# Binder mutations at the surface of phosphoheptose isomerase

The binder covers two adjoining surfaces of bacterial phosphoheptose isomerase: one face of a helix, and a neighbouring strand with the loop that leads into it. It is a 78-residue minibinder whose helices rest on the helical face while its C-terminal tail runs along the strand. All structures and binding effects described here are computed rather than measured, and they may be mistaken.

Target sequence: MEQWTKKALLLRQNDKTLFFAGNGASASMASHFSADVAKNAGIRTWVFTDPALLTAVSNDLSYEDSYAEPIKWFMKGGDMLVAISSSGNSPNIVRAVKSALQQGGTVVTLSGMREDNSIRQLGHLNFYLPGNTYGLAETGHAAILHYWMDTIEK

Starting binder sequence: SSAEKFLAVIMSGDPKLSIIARAILRDLMEGEPPDEETKEEIKEEHPDAADKVDEVFEYGEGAQEFFKSIQVDDNDNQ

The predicted pose of the binder on its target:
Amino acid sequence: MEQWTKKALLLRQNDKTLFFAGNGASASMASHFSADVAKNAGIRTWVFTDPALLTAVSNDLSYEDSYAEPIKWFMKGGDMLVAISSSGNSPNIVRAVKSALQQGGTVVTLSGMREDNSIRQLGHLNFYLPGNTYGLAETGHAAILHYWMDTIEK
Amino acid sequence: SSAEKFLAVIMSGDPKLSIIARAILRDLMEGEPPDEETKEEIKEEHPDAADKVDEVFEYGEGAQEFFKSIQVDDNDNQ
């Protein structure tokens, strides 16, 4: 946790961008905390769920590239991705993580379910919640994000 | 579960309960039990909410094992 707080404060100091990505309930978390971090921590944040962007990339390429492709367009070296996937194996989130790494970004992952899930193996800082339900994984991810938000506020 | 009920309080945005819920979250994320002294201080400050404060505190106590289960991998981020 302390390393994540430190890196987030460096993002603010260095005028870098923090990206969030997730699906379903994790997309809701991504949008919510993107707004909270921008409003309360003064860090430039972005999500890839604008309907024009999401539908254009998904229709013209694939849904599996829905976040990976915009990451190539918008992410710069020193930026950060927070990738949220209860399974840790959602194809578009796995590709987003790989794309962020290729852009020279720092990757923080929130995962659950299988201990050997893909994004847990790829991120620089990985939060894993052992559990067998999406509800418990989502609860733990929301708690981590709320706690972390309190450490970077203002 | 207690963890889910506890988090629902934080997400509700109730100003009287938010103080105790966030203090408990900090304790749980740091591997500590919820602080009884903080509970009693908030009940004294907000006696009209004392039963709900006790309820939120009980959810936090019931959630300890859930929060202890969170694992953190730090891969070369120096």

On the target helix, residues from L136 to D150 meet binder helices 1, 2 and 4. Along the strand, binder Q71, D73 and N75 form backbone hydrogen bonds with target Y128, N126 and H124, respectively. Mutations are always in the binder. Each variant is compared with the parent sequence, meaning the best design up to that point.

## The strand pairing and the helices beside it

The first variant combines R22W and V72T, and its predicted binding is much worse. In the parent, binder R22 forms a salt bridge with target D150, and binder V72 lies against target F127. Tryptophan removes the charge and adds bulk, while threonine brings a hydroxyl to a nonpolar contact. The variant has no reliable bound structure, and either mutation could be responsible.

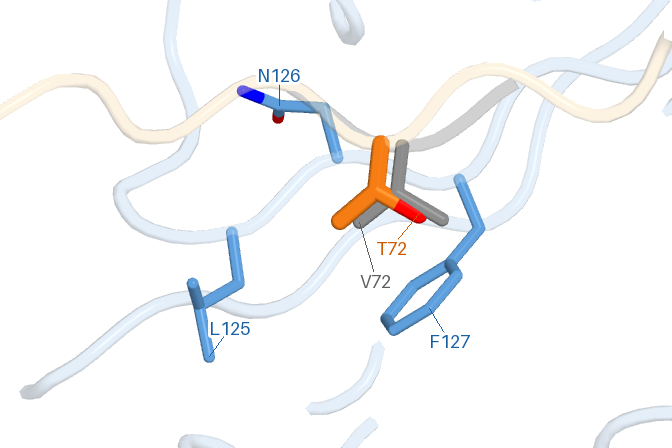
V72T beside target L125, N126 and F127, with the old side chain in gray, the new one in orange and target residues in blue. Here and below, any dashes link polar atoms that lie close in one sampled model; only those that persist from model to model count as bonds in the text.

With Q71E and N77D, the modelled interaction is essentially unchanged. Binder E71 turns a hydrogen bond to target R120 into a salt bridge and keeps its backbone pairing and packing with target Y128. Binder N77 only grazes the target, and D77 makes no lasting contact. The new charge pair brings no net gain, perhaps because it must compete with water.

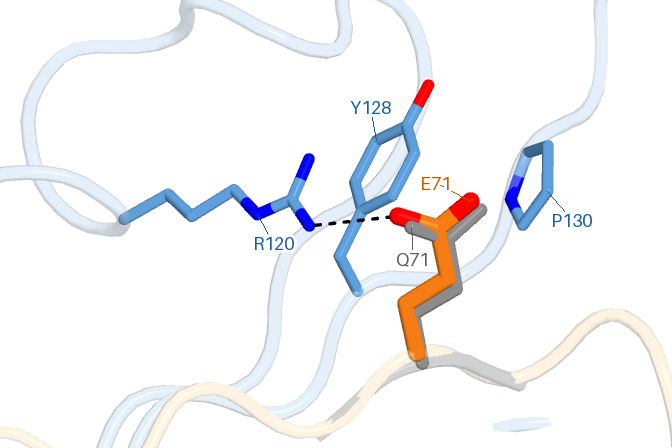
Q71E with target R120, Y128 and P130.

Together, E4Q, V72I and N75K are predicted to bind better, and this variant becomes the parent sequence. Binder Q4 and I72 keep their predecessors' contacts with target T139 and F127. Lysine at position 75 retains the contacts with target H124 and trades a hydrogen bond to the backbone of G123 for one to the backbone of R120. It also reaches target Q121 and hydrogen-bonds to N126. Its longer reach is a plausible source of the gain, although the extra nonpolar surface of isoleucine or the loss of charge at position 4 may contribute.

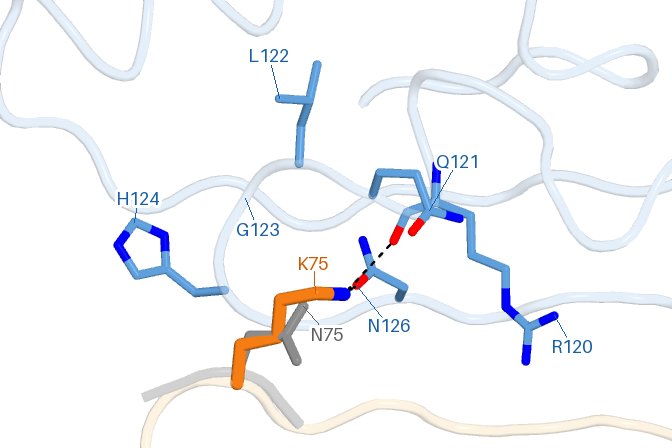
N75K with target residues R120 to H124 and N126.

F66S makes the modelled interaction much weaker. The ring of binder F66 covers target L129, L136, T139 and G140, where the absence of a glycine side chain leaves room for a large partner. Serine is small and polar, so it probably leaves this patch unfilled, and no dependable complex is predicted.

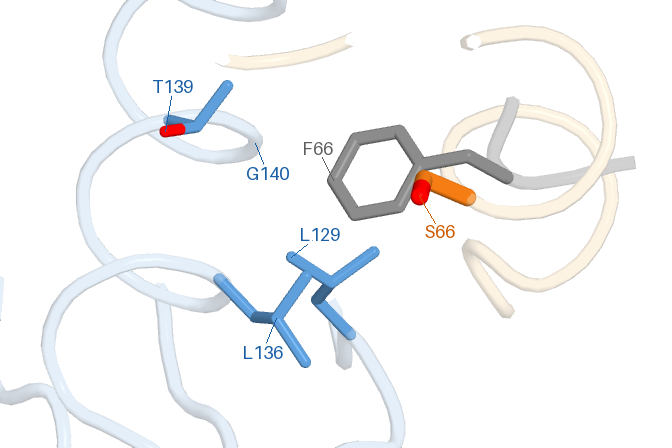
F66S with target L129, L136, T139 and G140.

Q71R leaves predicted binding about where it was. Binder R71 loses the hydrogen bond to target R120 but still pairs with and rests against Y128. Since glutamine, glutamate and arginine all perform similarly, these shared contacts appear to matter more than charge.

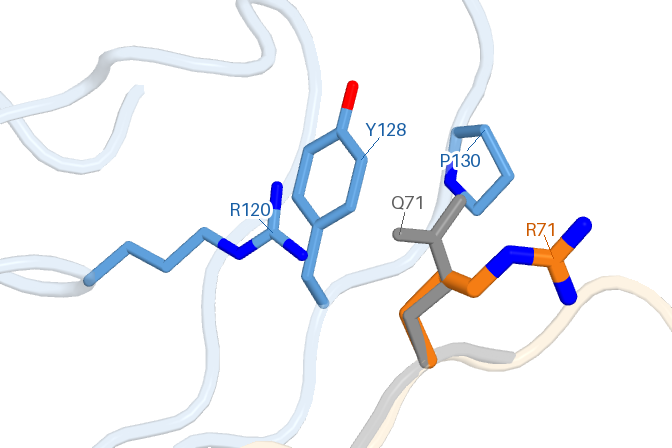
Q71R with target R120, Y128 and P130.

The variant carrying A3P and L25Y is predicted to bind worse. Binder position 3 only brushes target T139, before and after. Binder Y25 keeps leucine's contacts with target A143, H146 and Y147 and adds hydrogen bonds to the backbone of A143 and Y147, so the contacts do not explain the decline. Tyrosine may crowd the site, or proline may disturb the start of helix 1.

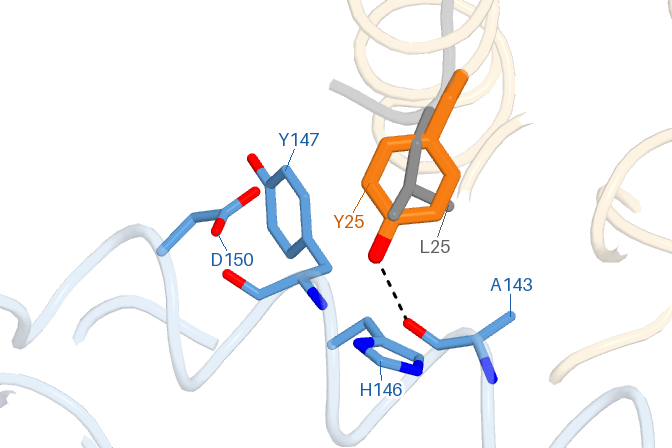
L25Y with target A143, H146, Y147 and D150.

## The tail and helix 2

D76Q has little effect on the modelled interaction. Binder D76 forms a salt bridge with target K7 and lies against H124, whereas glutamine makes only glancing contact with either. The salt bridge therefore seems to contribute little overall.

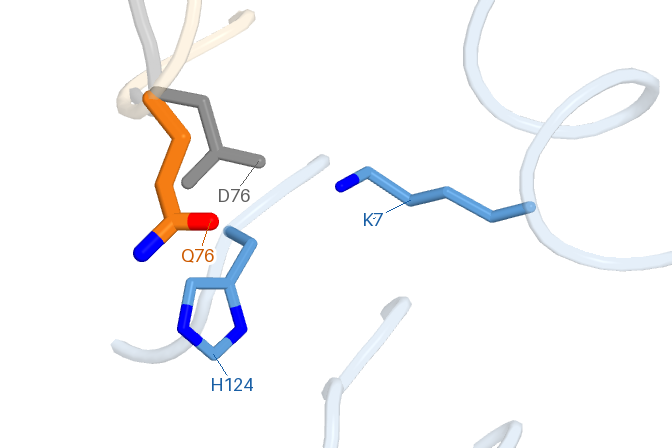
D76Q with target K7 and H124.

Predicted binding falls sharply with M29R. Binder M29 sits against target I144 and Y147, a nonpolar setting suited to its flexible, uncharged side chain. Arginine probably cannot bury its charge there, and the variant has no well-defined position on the target.

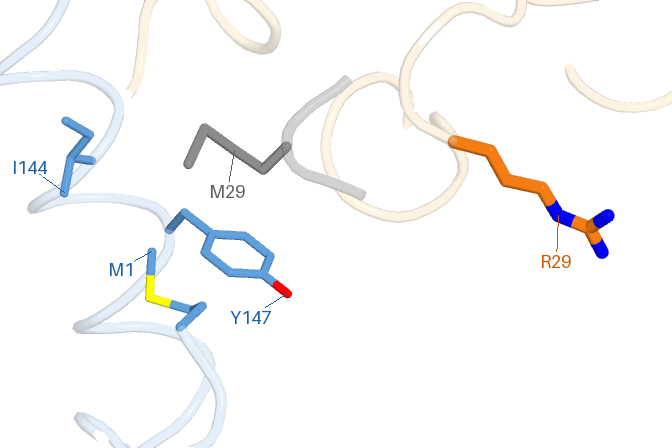
M29R, laid onto the earlier design's pose, with target M1, I144 and Y147.

Combining Q4I, L25Q and D73S makes the modelled interaction far weaker, with no trustworthy complex to inspect. In the parent, binder Q4 touches target T139, L25 lies against A143, H146 and Y147, and D73 forms a salt bridge with R120 beside its pairing with N126. A polar glutamine in leucine's place is a reasonable suspect, but the effects of the three mutations cannot be separated.

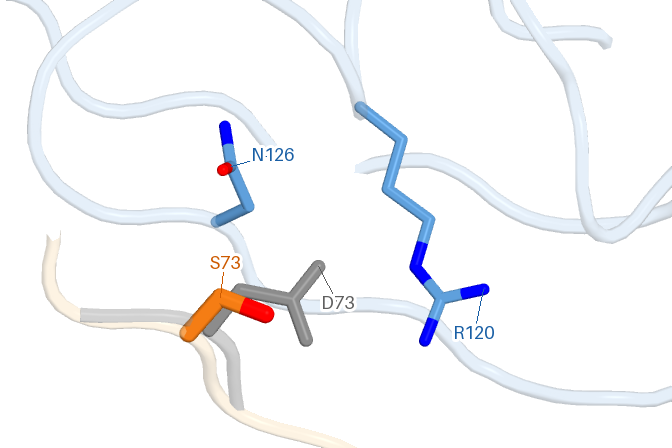
D73S with target R120 and N126.

D76F is predicted to bind much better and is carried forward. The binder gives up its salt bridge with target K7, but the phenylalanine settles against target Q3, K7, T106, H124 and L125, and its backbone gains a hydrogen bond with H124. Removing the charge with glutamine makes little difference, so the gain probably comes from the ring, which covers a patch that the smaller polar side chains leave largely open.

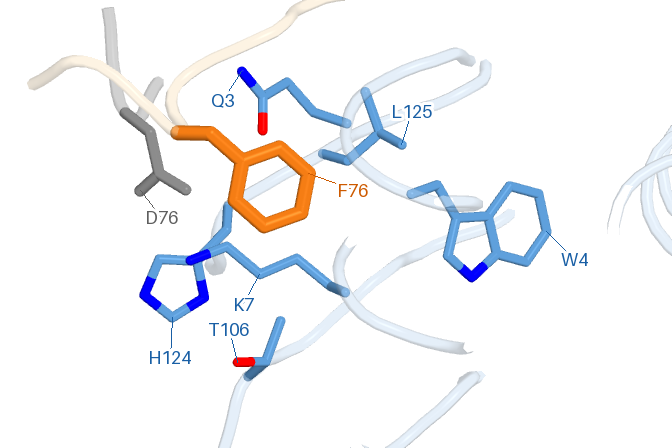
D76F with target Q3, W4, K7, T106, H124 and L125.

With R22H and R26K, the modelled interaction gets stronger, and both mutations join the parent sequence. Binder R22 has salt bridges with target D150 and E153, while the more compact H22 hydrogen-bonds to D150 and stays in contact with it. Binder K26 rests on target Y147 as arginine does. The contacts offer no clear reason for the gain, though they show that the salt bridges can be spared in this combination.

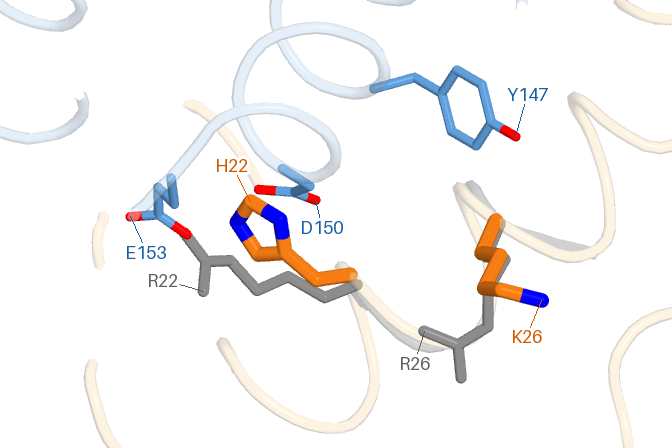
R22H and R26K with target Y147, D150 and E153.

A variant with E30L, F67L and K75L is predicted to bind far worse. Binder L30 cannot make glutamate's hydrogen bond to target Y147, and L67 scarcely reaches A143. Binder L75 keeps its contacts with target H124 but loses the hydrogen bonds to R120 and N126. Elsewhere, binder L25 loses contact with target A143, and F76 loses its backbone bond to H124. The interface seems to loosen on both surfaces, and no single mutation can be blamed.

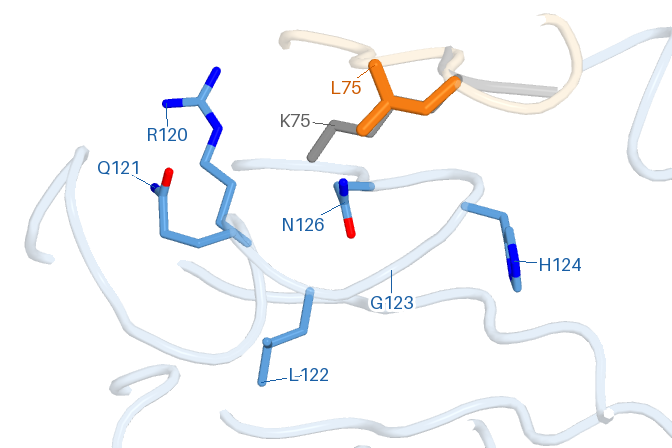
K75L with target residues R120 to H124 and N126.

## Side chains along the strand and target helix

For I72W, predicted binding stays about level. Binder W72 extends the contact from target F127 to L125, and binder F76 now touches target W4. However, binder D73 and K75 both lose their bonds to target R120, so the gains and losses may cancel.

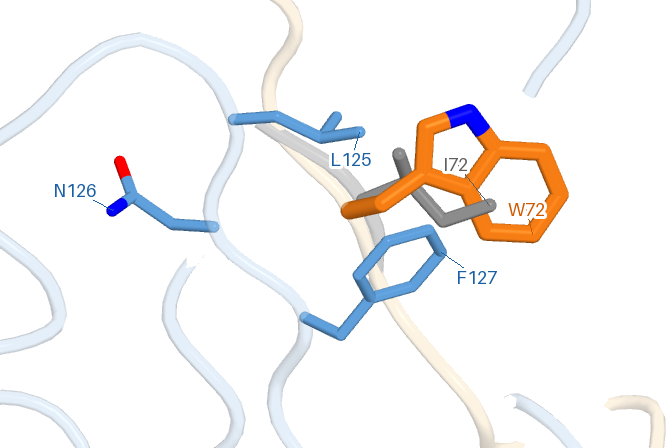
I72W with target L125, N126 and F127.

M11E strengthens the modelled interaction and enters the parent sequence. Binder M11 lies almost clear of target H146, whereas glutamate rests against it and forms a hydrogen bond. A carboxylate is a good acceptor for a histidine ring NH, which probably explains the improvement.

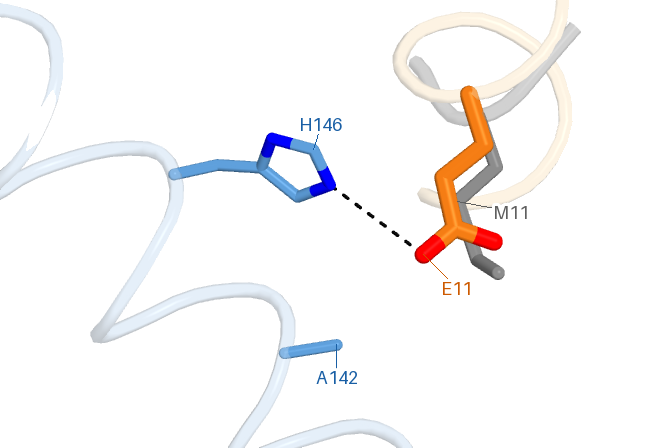
M11E with target A142 and H146.

N77T is neutral for predicted binding. Binder N77 merely skims target Q3, and threonine has no persistent contact. As with aspartate here, the result suggests that this position lies outside the working interface.

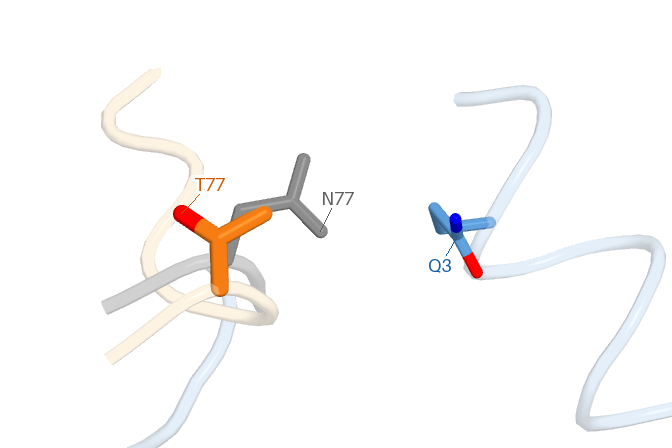
N77T with target Q3.

The modelled interaction holds steady with D73N. Binder N73 loses the salt bridge with target R120 but keeps its backbone pairing and packing with N126. Binder K75 also lets go of target R120, while F76 gains contact with target W4. The strand pairing appears to matter more than the charge.

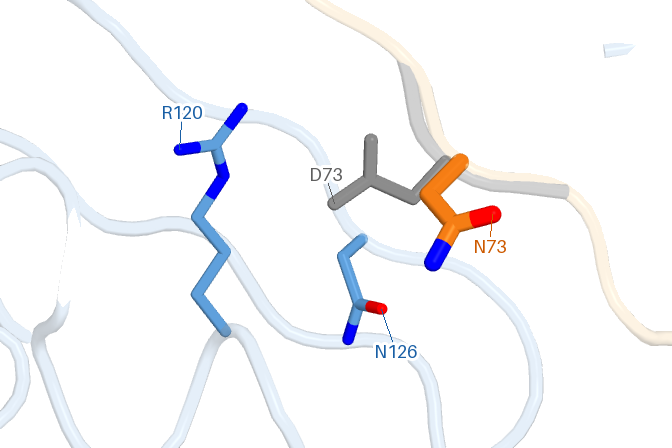
D73N with target R120 and N126.

F66M is predicted to bind about as well as the parent. Binder M66 no longer reaches target L129 but still covers L136, T139 and G140. Set beside the serine result, this suggests that the site needs nonpolar bulk, which need not be aromatic.

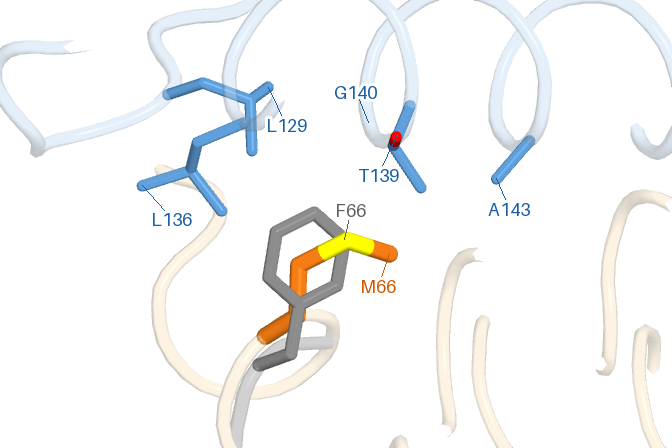
F66M with target L129, L136, T139, G140 and A143.

With F67I and I72K, the modelled interaction becomes much weaker. Binder I67 loses the contact with target A143, and K72 loses the contact with F127. Binder K75 also gives up its hydrogen bonds to target R120 and N126. Isoleucine may be too short to replace the ring, and lysine's charge may suit F127 poorly, but their shares of the loss are unknown.

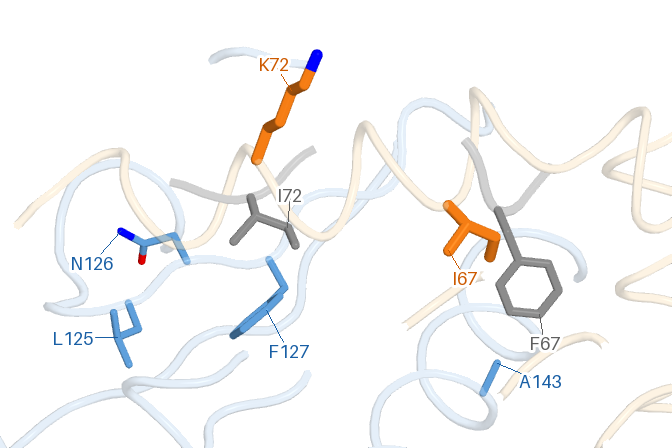
I72K and F67I with target L125, N126, F127 and A143.

## Positions away from the contact surface

H46F with E65P produces no appreciable change in predicted binding. Neither binder position holds a contact with the target, before or after. The tail's contacts shift nonetheless: binder K75 exchanges its hydrogen bonds to target R120 and N126 for one to the backbone of Q121, and F76 loses its backbone bond to H124. These particular bonds thus seem individually dispensable.

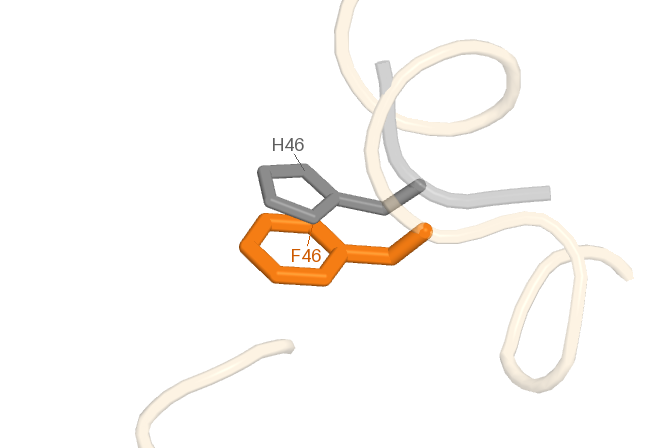
H46F, with no target residue close enough to be drawn.

## The resulting complex

The best design overall carries E4Q, M11E, R22H, R26K, V72I, N75K and D76F. It is predicted to bind far better than the starting binder, and its interface is modelled with confidence.

Final binder sequence: SSAQKFLAVIESGDPKLSIIAHAILKDLMEGEPPDEETKEEIKEEHPDAADKVDEVFEYGEGAQEFFKSIQIDDKFNQ

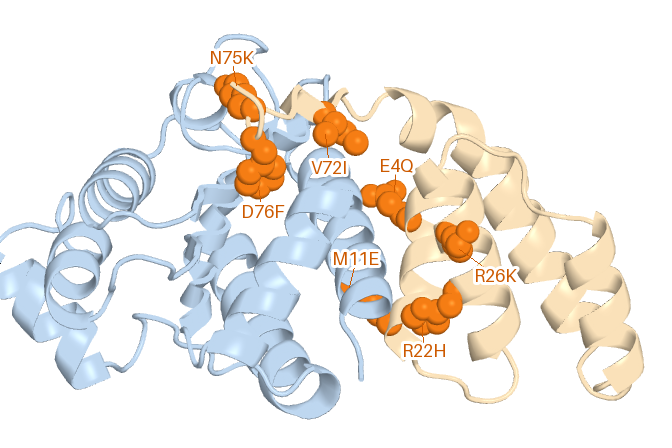
The whole final complex, with the target in pale blue, the binder in pale orange and side chains that differ from the start as orange spheres.

## What the target surface favors

On the target helix, the predictions favor a nonpolar core with polar partners around it. Binder position 66 needs a large hydrophobic side chain, phenylalanine or methionine, over target L136, T139 and G140, and position 29 is well served by methionine against I144 and Y147. Binder L7 and I70 add to this core but are untested. Binder L25 and F67 are best kept, although their replacements appear only alongside other mutations. Glutamate at position 11 is favored beside target H146, and H22 with K26 suits D150 and Y147.

Along the strand, the predictions favor continued backbone pairing with target Y128, N126 and H124, a hydrophobic residue such as isoleucine at binder position 72 facing F127, and above all phenylalanine at position 76 on the patch around H124 and L125. Lysine at position 75 is part of a favorable combination. Charge at positions 71 and 73 matters little, and position 77 tolerates the changes tried.

The clearest things to avoid are a small polar residue at binder position 66 and a positive charge at position 29, with polar or charged residues at 25 and 72 also suspect. Salt bridges with target K7, R120 and D150 can be given up without a net predicted loss, so they are not worth pursuing at the expense of nonpolar packing.